Student: The target is a molybdopterin-guanine dinucleotide biosynthesis protein from Aquificota. Its site is mainly a C-terminal helix and nearby loops, mixing acidic and hydrophobic side chains.

Target: MPKIVGVVGYHNTGKTTLIEKLSKELSLRGYKVGYIKHDPKGHGITDKEGSDTYRLFKVLDKVALLTEGKLTLWERVEDDPLHIVERYFSDFDVVILEGWKSLKGVKKIVLGDLPIEGFHMDESTSLEEVISYVML

Starting nanobody: QVQLQESGGGLVQPGGSLRLSCAASGSISSIRSAGWYRQAPGKQREPVAISLSLGSPKYAEPVKGRFTISRDNAQNKVYLQMNSLKPEDTAVYYCWLIDVDSDDPSWGQGTQVTVSS

Backbone model:
Amino acid sequence: MPKIVGVVGYHNTGKTTLIEKLSKELSLRGYKVGYIKHDPKGHGITDKEGSDTYRLFKVLDKVALLTEGKLTLWERVEDDPLHIVERYFSDFDVVILEGWKSLKGVKKIVLGDLPIEGFHMDESTSLEEVISYVML
Amino acid sequence: QVQLQESGGGLVQPGGSLRLSCAASGSISSIRSAGWYRQAPGKQREPVAISLSLGSPKYAEPVKGRFTISRDNAQNKVYLQMNSLKPEDTAVYYCWLIDVDSDDPSWGQGTQVTVSS
């Protein structure tokens, strides 16, 4: 099983920027890194409305698009990131979850003043402090 | 500039103990955070223990209950007490620390620990 860490904080606290930096450095150290973002309100754009894949996903349980070496996969799943890690990321060293602040049993990096248990970082926190916490 | 020097490594039999020391010199005010990594031959460097500015120390699962990180802020030293040593603990051990006035870690040169019969 990969090491799993949640990155949590209020909107616009720099979660994705931190995850980019962390992912780059872990990858340079030879770790295989995965990422899952929580979007419970469905604000993200996952397909173009009216596209072939959009229309087919309305009537099919699984749809894929393979373009220029990139796979996009749509399927209906439960909101259970630990199951997704087990199913799709089992050969990874680290999986970073953006969100799921209430998920129990997962280490958390906390940005801003969100009042939950975890590693609370600020602008002075070194990337090495974060990596050491994640990889322990 | 902060410079780190590890000491206390050596050859020890399985079940034995060693205490690693990491002495900081140069323009250091106080230790904000510190940790120990280890690297066995042919393996990636891995964290062993961390002591962050807040909270209890944290340990890698293979060393929990056997290793203890501590620090002496007055003397700018970091320690790793290693008990019940196993052959799997054989590695070069590196300390790092971050001074309260710095954004970047300083790294030591490493000290060899060999656990063998």
């Amino acid at each position: 099983m990969p090491k799993i860490v949640g990155v949590v904080g209020y909107h616009n606290t720099g979660k994705t920027t931190l995850i980019e930096k962390l992912s780059k450095e872990l990858s340079l150290r030879g770790y295989k890194v995965g990422y899952i973002k929580h979007d419970p309100k469905g604000h993200g754009i996952t397909d173009k409305e009216g596209s072939d894949t959009y229309r087919l996903f309305k009537v099919l349980d699984k749809v894929a698009l393979l373009t220029e070496g990139k796979l996009t996969l749509w399927e209906r799943v439960e909101d259970d990131p630990l199951h997704i890690v087990e199913r799709y990321f089992s050969d990874f060293d680290v999986v970073i979850l953006e969100g799921w602040k209430s998920l129990k049993g997962v280490k958390k990096i906390v940005l801003g003043d969100l009042p939950i248990e975890g590693f609370h970082m600020d602008e002075s926190t070194s990337l090495e402090e974060v990596i050491s916490y994640v990889m322990l | 500039q902060v410079q780190l020097q590890e000491s206390g490594g050596g050859l020890v039999q399985p079940g034995g103990s060693l205490r690693l020391s990491c002495a900081a010199s140069g323009s250091i005010s106080s230790i904000r955070s510190a940790g120990w990594y280890r690297q066995a031959p042919g393996k990636q460097r891995e964290p062993v223990a961390i002591s962050l500015s807040l909270g209890s120390p944290k340990y890698a699962e293979p060393v929990k209950g056997r290793f203890t990180i501590s620090r002496d802020n007055a003397q700018n030293k970091v320690y790793l007490q290693m008990n019940s040593l196993k052959p799997e603990d054989t590695a070069v051990y590196y300390c790092w620390l971050i001074d309260v006035d710095s954004d970047d870690p300083s790294w030591g040169q490493g000290t060899q620990v060999t656990v063998s019969s």

Tutor: The structures are modelled, so every binding effect is a prediction, not a measurement. Numbering is sequential along each chain: residues from 119 upward are the target's, and others are the binder's unless specified. Each variant is built on and compared with the best design so far, the reference.

Student: Arg32 hydrogen-bonds to Ser124's backbone and forms a salt bridge with Glu129, while Ile98 rests against Ser126 and Glu129. Will the target be bound less tightly after changing arginine 32 to leucine and isoleucine 98 to alanine?

Tutor: Yes, less tightly, by prediction. No reliable binding arrangement emerges, though leucine cannot supply arginine's polar bonds.

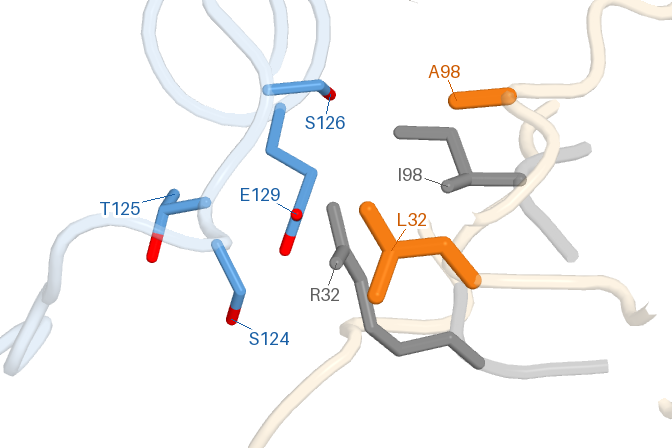
Arginine 32 to leucine and isoleucine 98 to alanine, with old side chains gray, new ones orange, and target Ser124, Ser126 and Glu129 blue. Only one of the repeated predictions is pictured each time, with dashes for its possible hydrogen bonds; some don't hold up in repeat predictions, and the text doesn't count them.

Student: Leu52 lies against Phe119 and Glu129. Does changing arginine 32 to isoleucine and leucine 52 to threonine make a weaker or stronger partner?

Tutor: Much weaker, the prediction suggests. Its placement is uncertain; losing both charge and hydrophobic surface may be responsible.

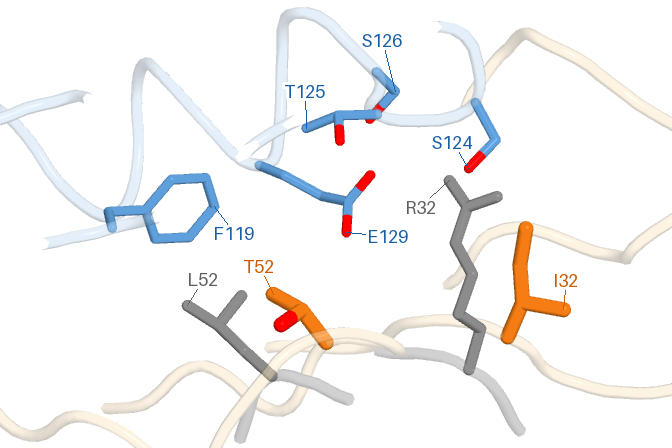
Leucine 52 to threonine and arginine 32 to isoleucine, with target Phe119, Ser124 and Glu129.

Student: Pro105 touches Glu128. What happens on changing arginine 32 to methionine and proline 105 to phenylalanine?

Tutor: Predicted binding decreases sharply, with no dependable structure to explain it. Methionine is long but lacks arginine's charge, which may matter.

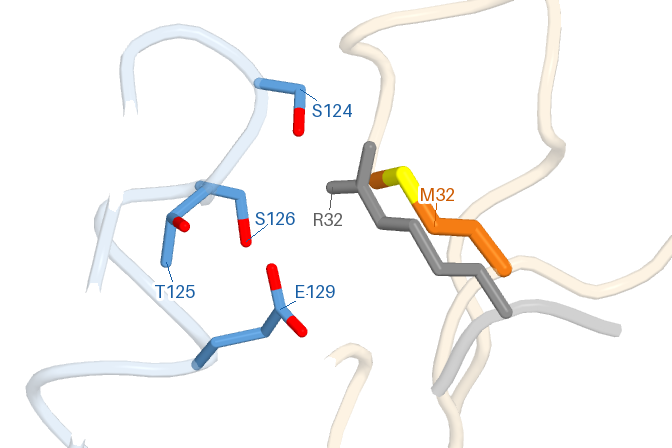
Arginine 32 to methionine, with target Ser124 and Glu129.

Student: Ile50 contacts Ser132, Tyr133 and Leu136, while Asp103 grazes Ser124 and Ser126. Can isoleucine 50 to leucine with aspartate 103 to threonine out-bind the reference?

Tutor: Yes, it is predicted to, and both replacements carry forward. Leu50 keeps the same neighbours, and Thr103 gains a backbone hydrogen bond to Ser126. Removing negative charge near an acidic surface may also help.

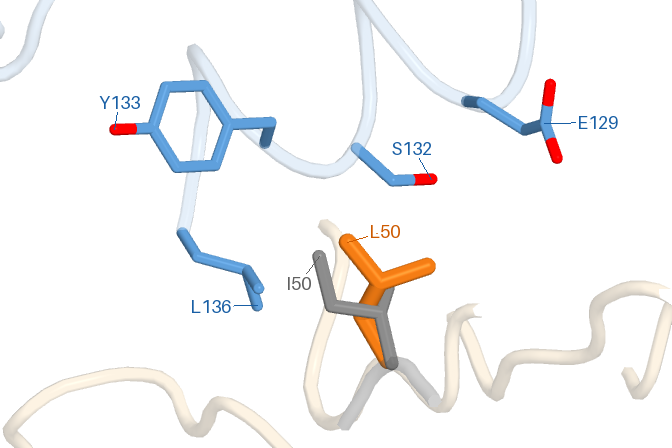
Isoleucine 50 to leucine, with target Ser132, Tyr133 and Leu136.

Student: With Leu50 on that patch and Ile98 against Glu129, how would you classify leucine 50 to phenylalanine plus isoleucine 98 to tyrosine?

Tutor: Strongly affinity-reducing, as computed. The binder cannot be placed confidently; perhaps the aromatic rings crowd the helix.

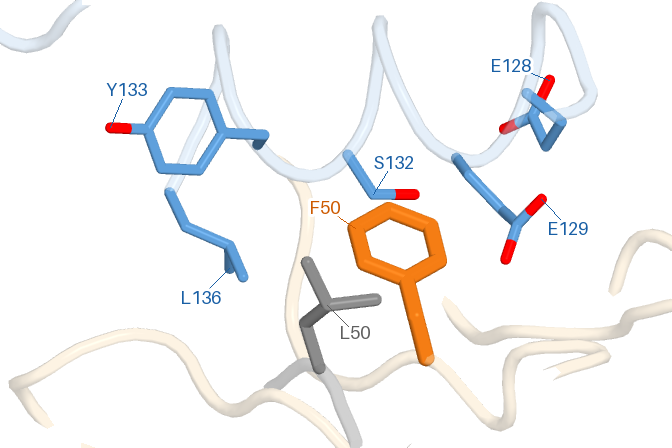
Leucine 50 to phenylalanine, with target Ser132, Tyr133 and Leu136.

Student: Arg32 and Leu52 both meet Glu129. After arginine 32 to asparagine and leucine 52 to phenylalanine, does the nanobody bind more or less avidly?

Tutor: Far less avidly, in the model. Asn32 only brushes Glu129, and Phe52 retains just Phe119. The Lys58–Tyr133 and Ile98–Glu129 contacts and Thr103's hydrogen bond disappear, suggesting a wider loosening.

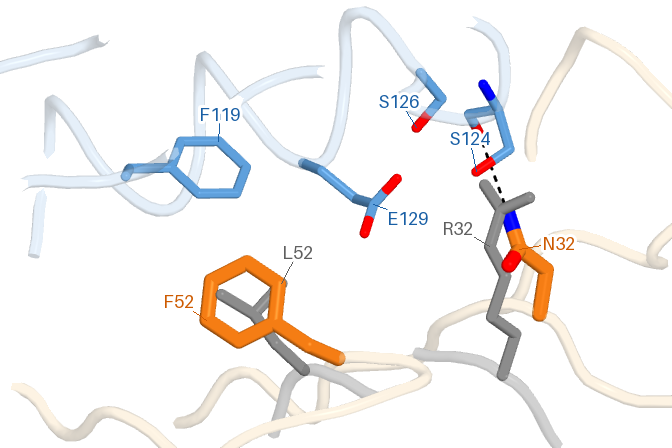
Leucine 52 to phenylalanine and arginine 32 to asparagine, with target Phe119 and Glu129.

Student: Ser53 and Leu54, in CDR2, make no lasting target contact. Can serine 53 to glycine with leucine 54 to arginine bind less tightly?

Tutor: The prediction is more tightly, so this becomes the reference. Gly53 skims Glu129, and Arg54 has no steady partner. Trp96 gains Ser132, but Tyr37 loses its bond to Glu128, and Gln44 and Arg45 lose contacts with target Tyr31. These contacts hardly explain the gain; added positive charge may suit the acidic site.

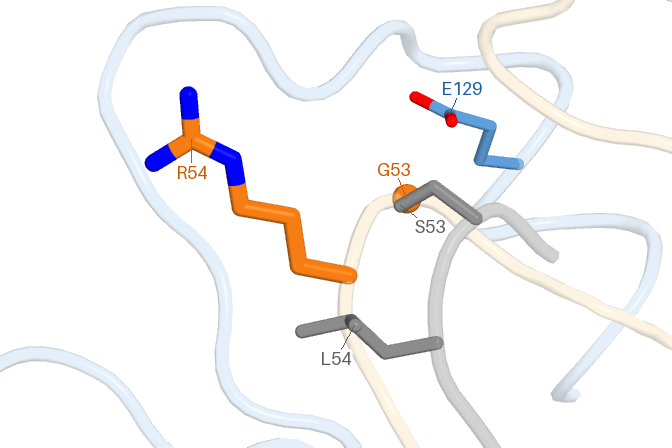
Serine 53 to glycine and leucine 54 to arginine, with target Glu129.

Student: Leu52 now touches Phe119, Glu129 and Tyr133, while Tyr59 grazes Leu136. Is leucine 52 to glycine with tyrosine 59 to valine a weaker or stronger partner?

Tutor: Weaker, it appears from the model. Gly52 scarcely reaches Glu129, and Val59 still grazes Leu136. Despite some gains elsewhere, Arg32's salt bridge goes. Removing leucine probably leaves a gap beside Phe119.

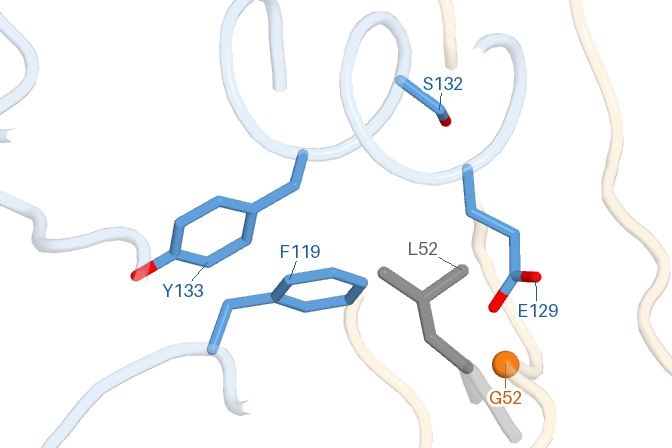
Leucine 52 to glycine, with target Phe119, Glu129 and Tyr133.

Student: Arg32 holds Ser124 and Glu129, and Leu50 meets Ser132 and Leu136. Suppose I change arginine 32 to tyrosine and leucine 50 to glutamate?

Tutor: Expected binding falls steeply. No trustworthy arrangement emerges, but glutamate plausibly suits neither the hydrophobic patch nor the nearby acids.

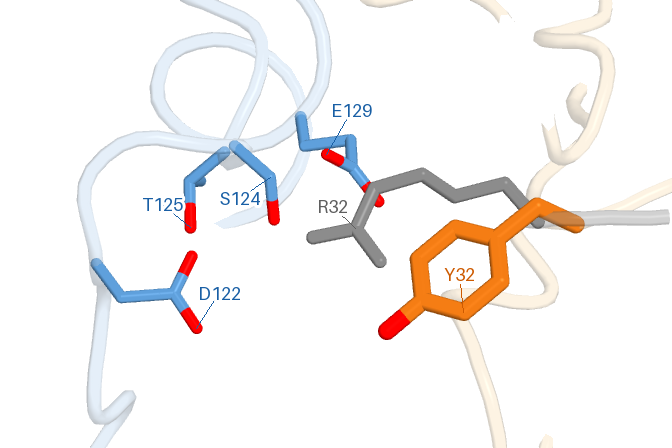
Arginine 32 to tyrosine, with target Asp122, Ser124 and Glu129.

Student: Leu50 covers Ser132 and Leu136, beside Leu52 on Phe119, Glu129 and Tyr133. Can leucine 50 to isoleucine with leucine 52 to valine out-bind the reference?

Tutor: No, it is predicted to fall short. Ile50 picks up Tyr133 as Val52 loses it, and framework hydrogen bonds appear. The contacts give no clear reason; branching near the backbone may fit less well.

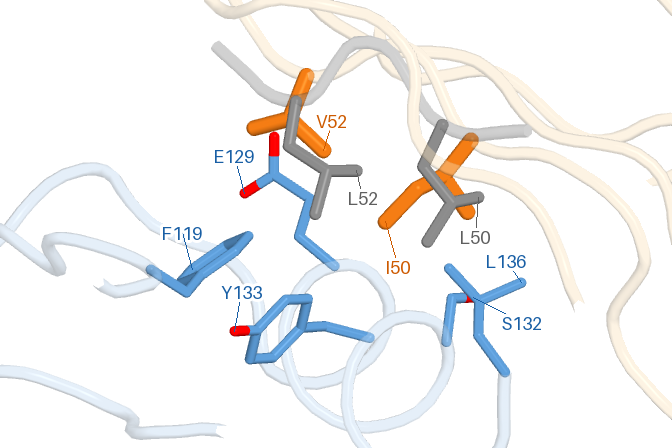
Leucine 50 to isoleucine and leucine 52 to valine, with target Phe119, Tyr133 and Leu136.

Student: Trp96 leans on Ser132, and Leu52 has those same partners. How would you classify leucine 52 to serine plus tryptophan 96 to leucine?

Tutor: Strongly affinity-reducing, by prediction. The new contacts are uncertain, though shrinking both side chains probably sacrifices buried surface.

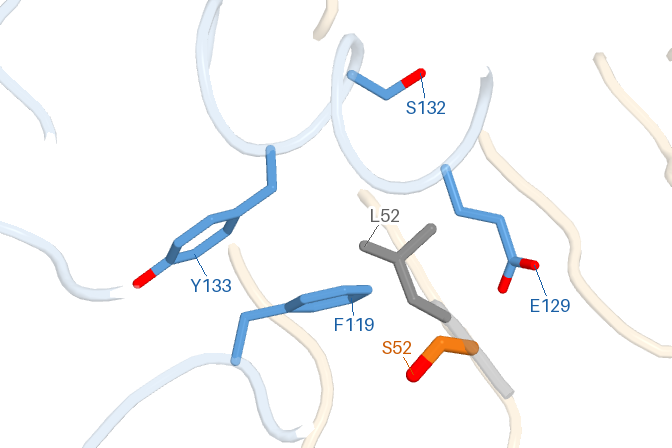
Leucine 52 to serine, with target Phe119, Glu129 and Tyr133.

Student: Arg32 and Ile98 share Glu129. After arginine 32 to serine and isoleucine 98 to leucine, is binding more or less avid?

Tutor: Less avid, the model suggests. Leu98 touches Ser126 and Glu129, and Tyr37 gains hydrogen bonds, but Ser32 makes no stable contact, presumably lacking arginine's reach.

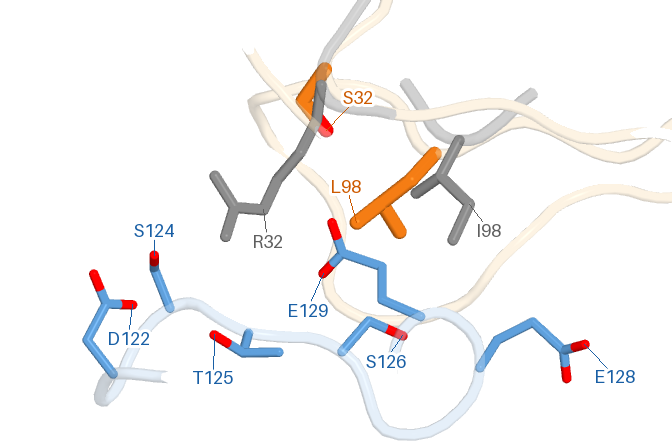
Arginine 32 to serine and isoleucine 98 to leucine, with target Ser124, Ser126 and Glu129.

Student: With Arg32 on Ser124 and Leu52 on Phe119, will the target be held less tightly after arginine 32 to glycine and leucine 52 to isoleucine?

Tutor: Yes, less tightly, as computed. Ile52 keeps Phe119 and Glu129 but drops Tyr133, and Gly32 has no steady partner. New framework hydrogen bonds apparently cannot compensate.

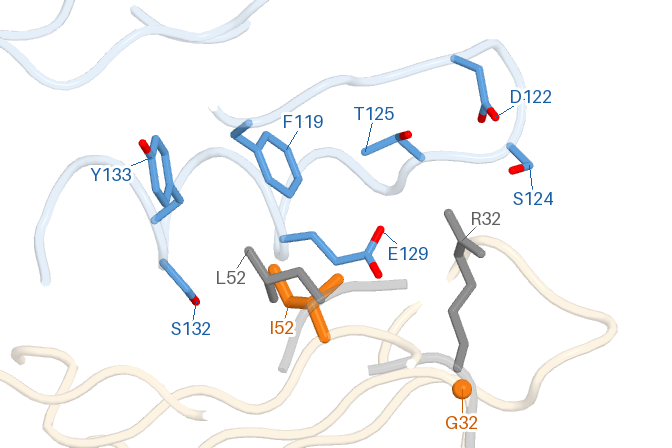
Leucine 52 to isoleucine and arginine 32 to glycine, with target Phe119, Ser124 and Glu129.

Student: Leu52 spans Phe119, Glu129 and Tyr133, and Ile98 meets Glu129. Is leucine 52 to proline with isoleucine 98 to threonine a weaker or stronger partner?

Tutor: Stronger, by prediction, making it the reference. Pro52 keeps only Phe119, and Thr98 brushes Ser126. Tyr37 now hydrogen-bonds to Glu128 and Ser132, while the Leu50–Leu136 and Trp96–Ser132 contacts go. Some losing variants gain those bonds too, so the explanation is incomplete; proline may favourably shape CDR2.

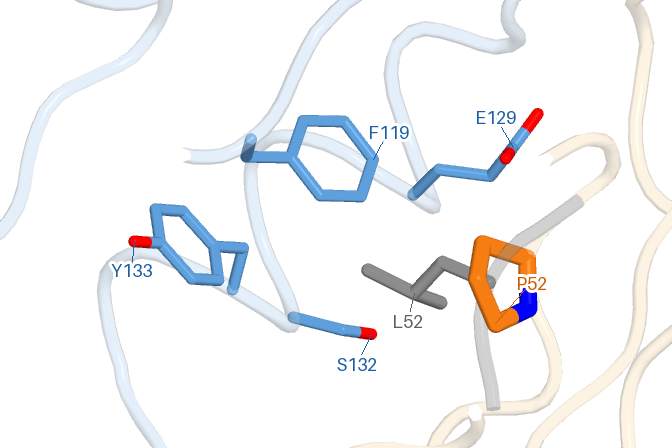
Leucine 52 to proline, with target Phe119, Glu129 and Tyr133.

Student: Arg32 now holds Ser124 without the salt bridge, and Leu50 contacts Glu129, Ser132 and Tyr133. What happens here with arginine 32 to tyrosine and leucine 50 to glutamate?

Tutor: Predicted binding again decreases greatly, without a reliable placement. Glu50 would probably sit uncomfortably close to Glu129.

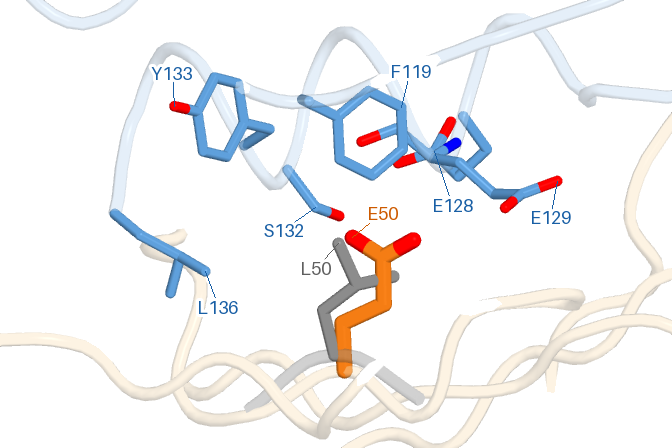
Leucine 50 to glutamate, laid onto the earlier design's pose, with target Glu129, Ser132 and Tyr133.

Student: Arg54 now forms a salt bridge with Asp122, near Arg32's partner Ser124. How would you classify arginine 32 to aspartate plus arginine 54 to phenylalanine?

Tutor: Affinity-reducing, in the model. Asp32 lies near the like-charged Glu129, Phe54 finds no lasting contact, and Tyr37 loses its bond to Ser132. Repulsion and the missing salt bridge may both contribute.

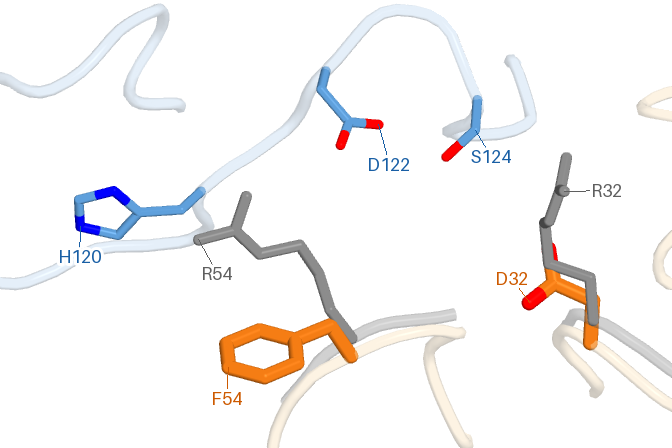
Arginine 32 to aspartate and arginine 54 to phenylalanine, with target His120, Asp122 and Ser124.

Student: Which design is best overall?

Tutor: The one carrying Leu50, Pro52, Gly53, Arg54, Thr98 and Thr103. Its interface is confidently modelled, and its predicted binding is far better than at the start.

Final sequence: QVQLQESGGGLVQPGGSLRLSCAASGSISSIRSAGWYRQAPGKQREPVALSPGRGSPKYAEPVKGRFTISRDNAQNKVYLQMNSLKPEDTAVYYCWLTDVDSTDPSWGQGTQVTVSS

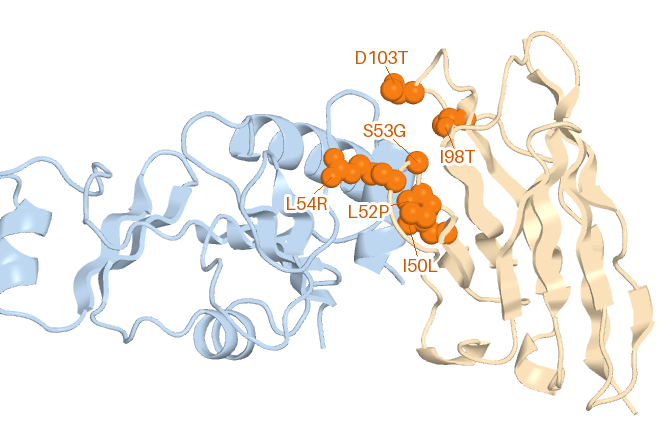
The final complex, with the target pale blue, the binder pale orange and side chains differing from the start as orange spheres.

Student: What does this target want from a binder?

Tutor: The predictions favor arginine at 32, reaching Ser124, and at 54, pairing with Asp122. They favor leucine at 50 against the helix, compact proline at 52 on Phe119, glycine at 53 with its backbone bonded to Glu129, and neutral threonines at 98 and 103 near Ser126. Around these, Ser33 and Tyr37 hydrogen-bond to the helix, while Pro47, Trp96, Pro105 and Trp107 supply packing.

They disfavor replacing Arg32, adding acids at 32 or 50, putting aromatic rings at 50, 52 or 98, and reducing 52 to glycine or a small polar residue. Because the replacements all come in pairs, each single-position preference remains an inference.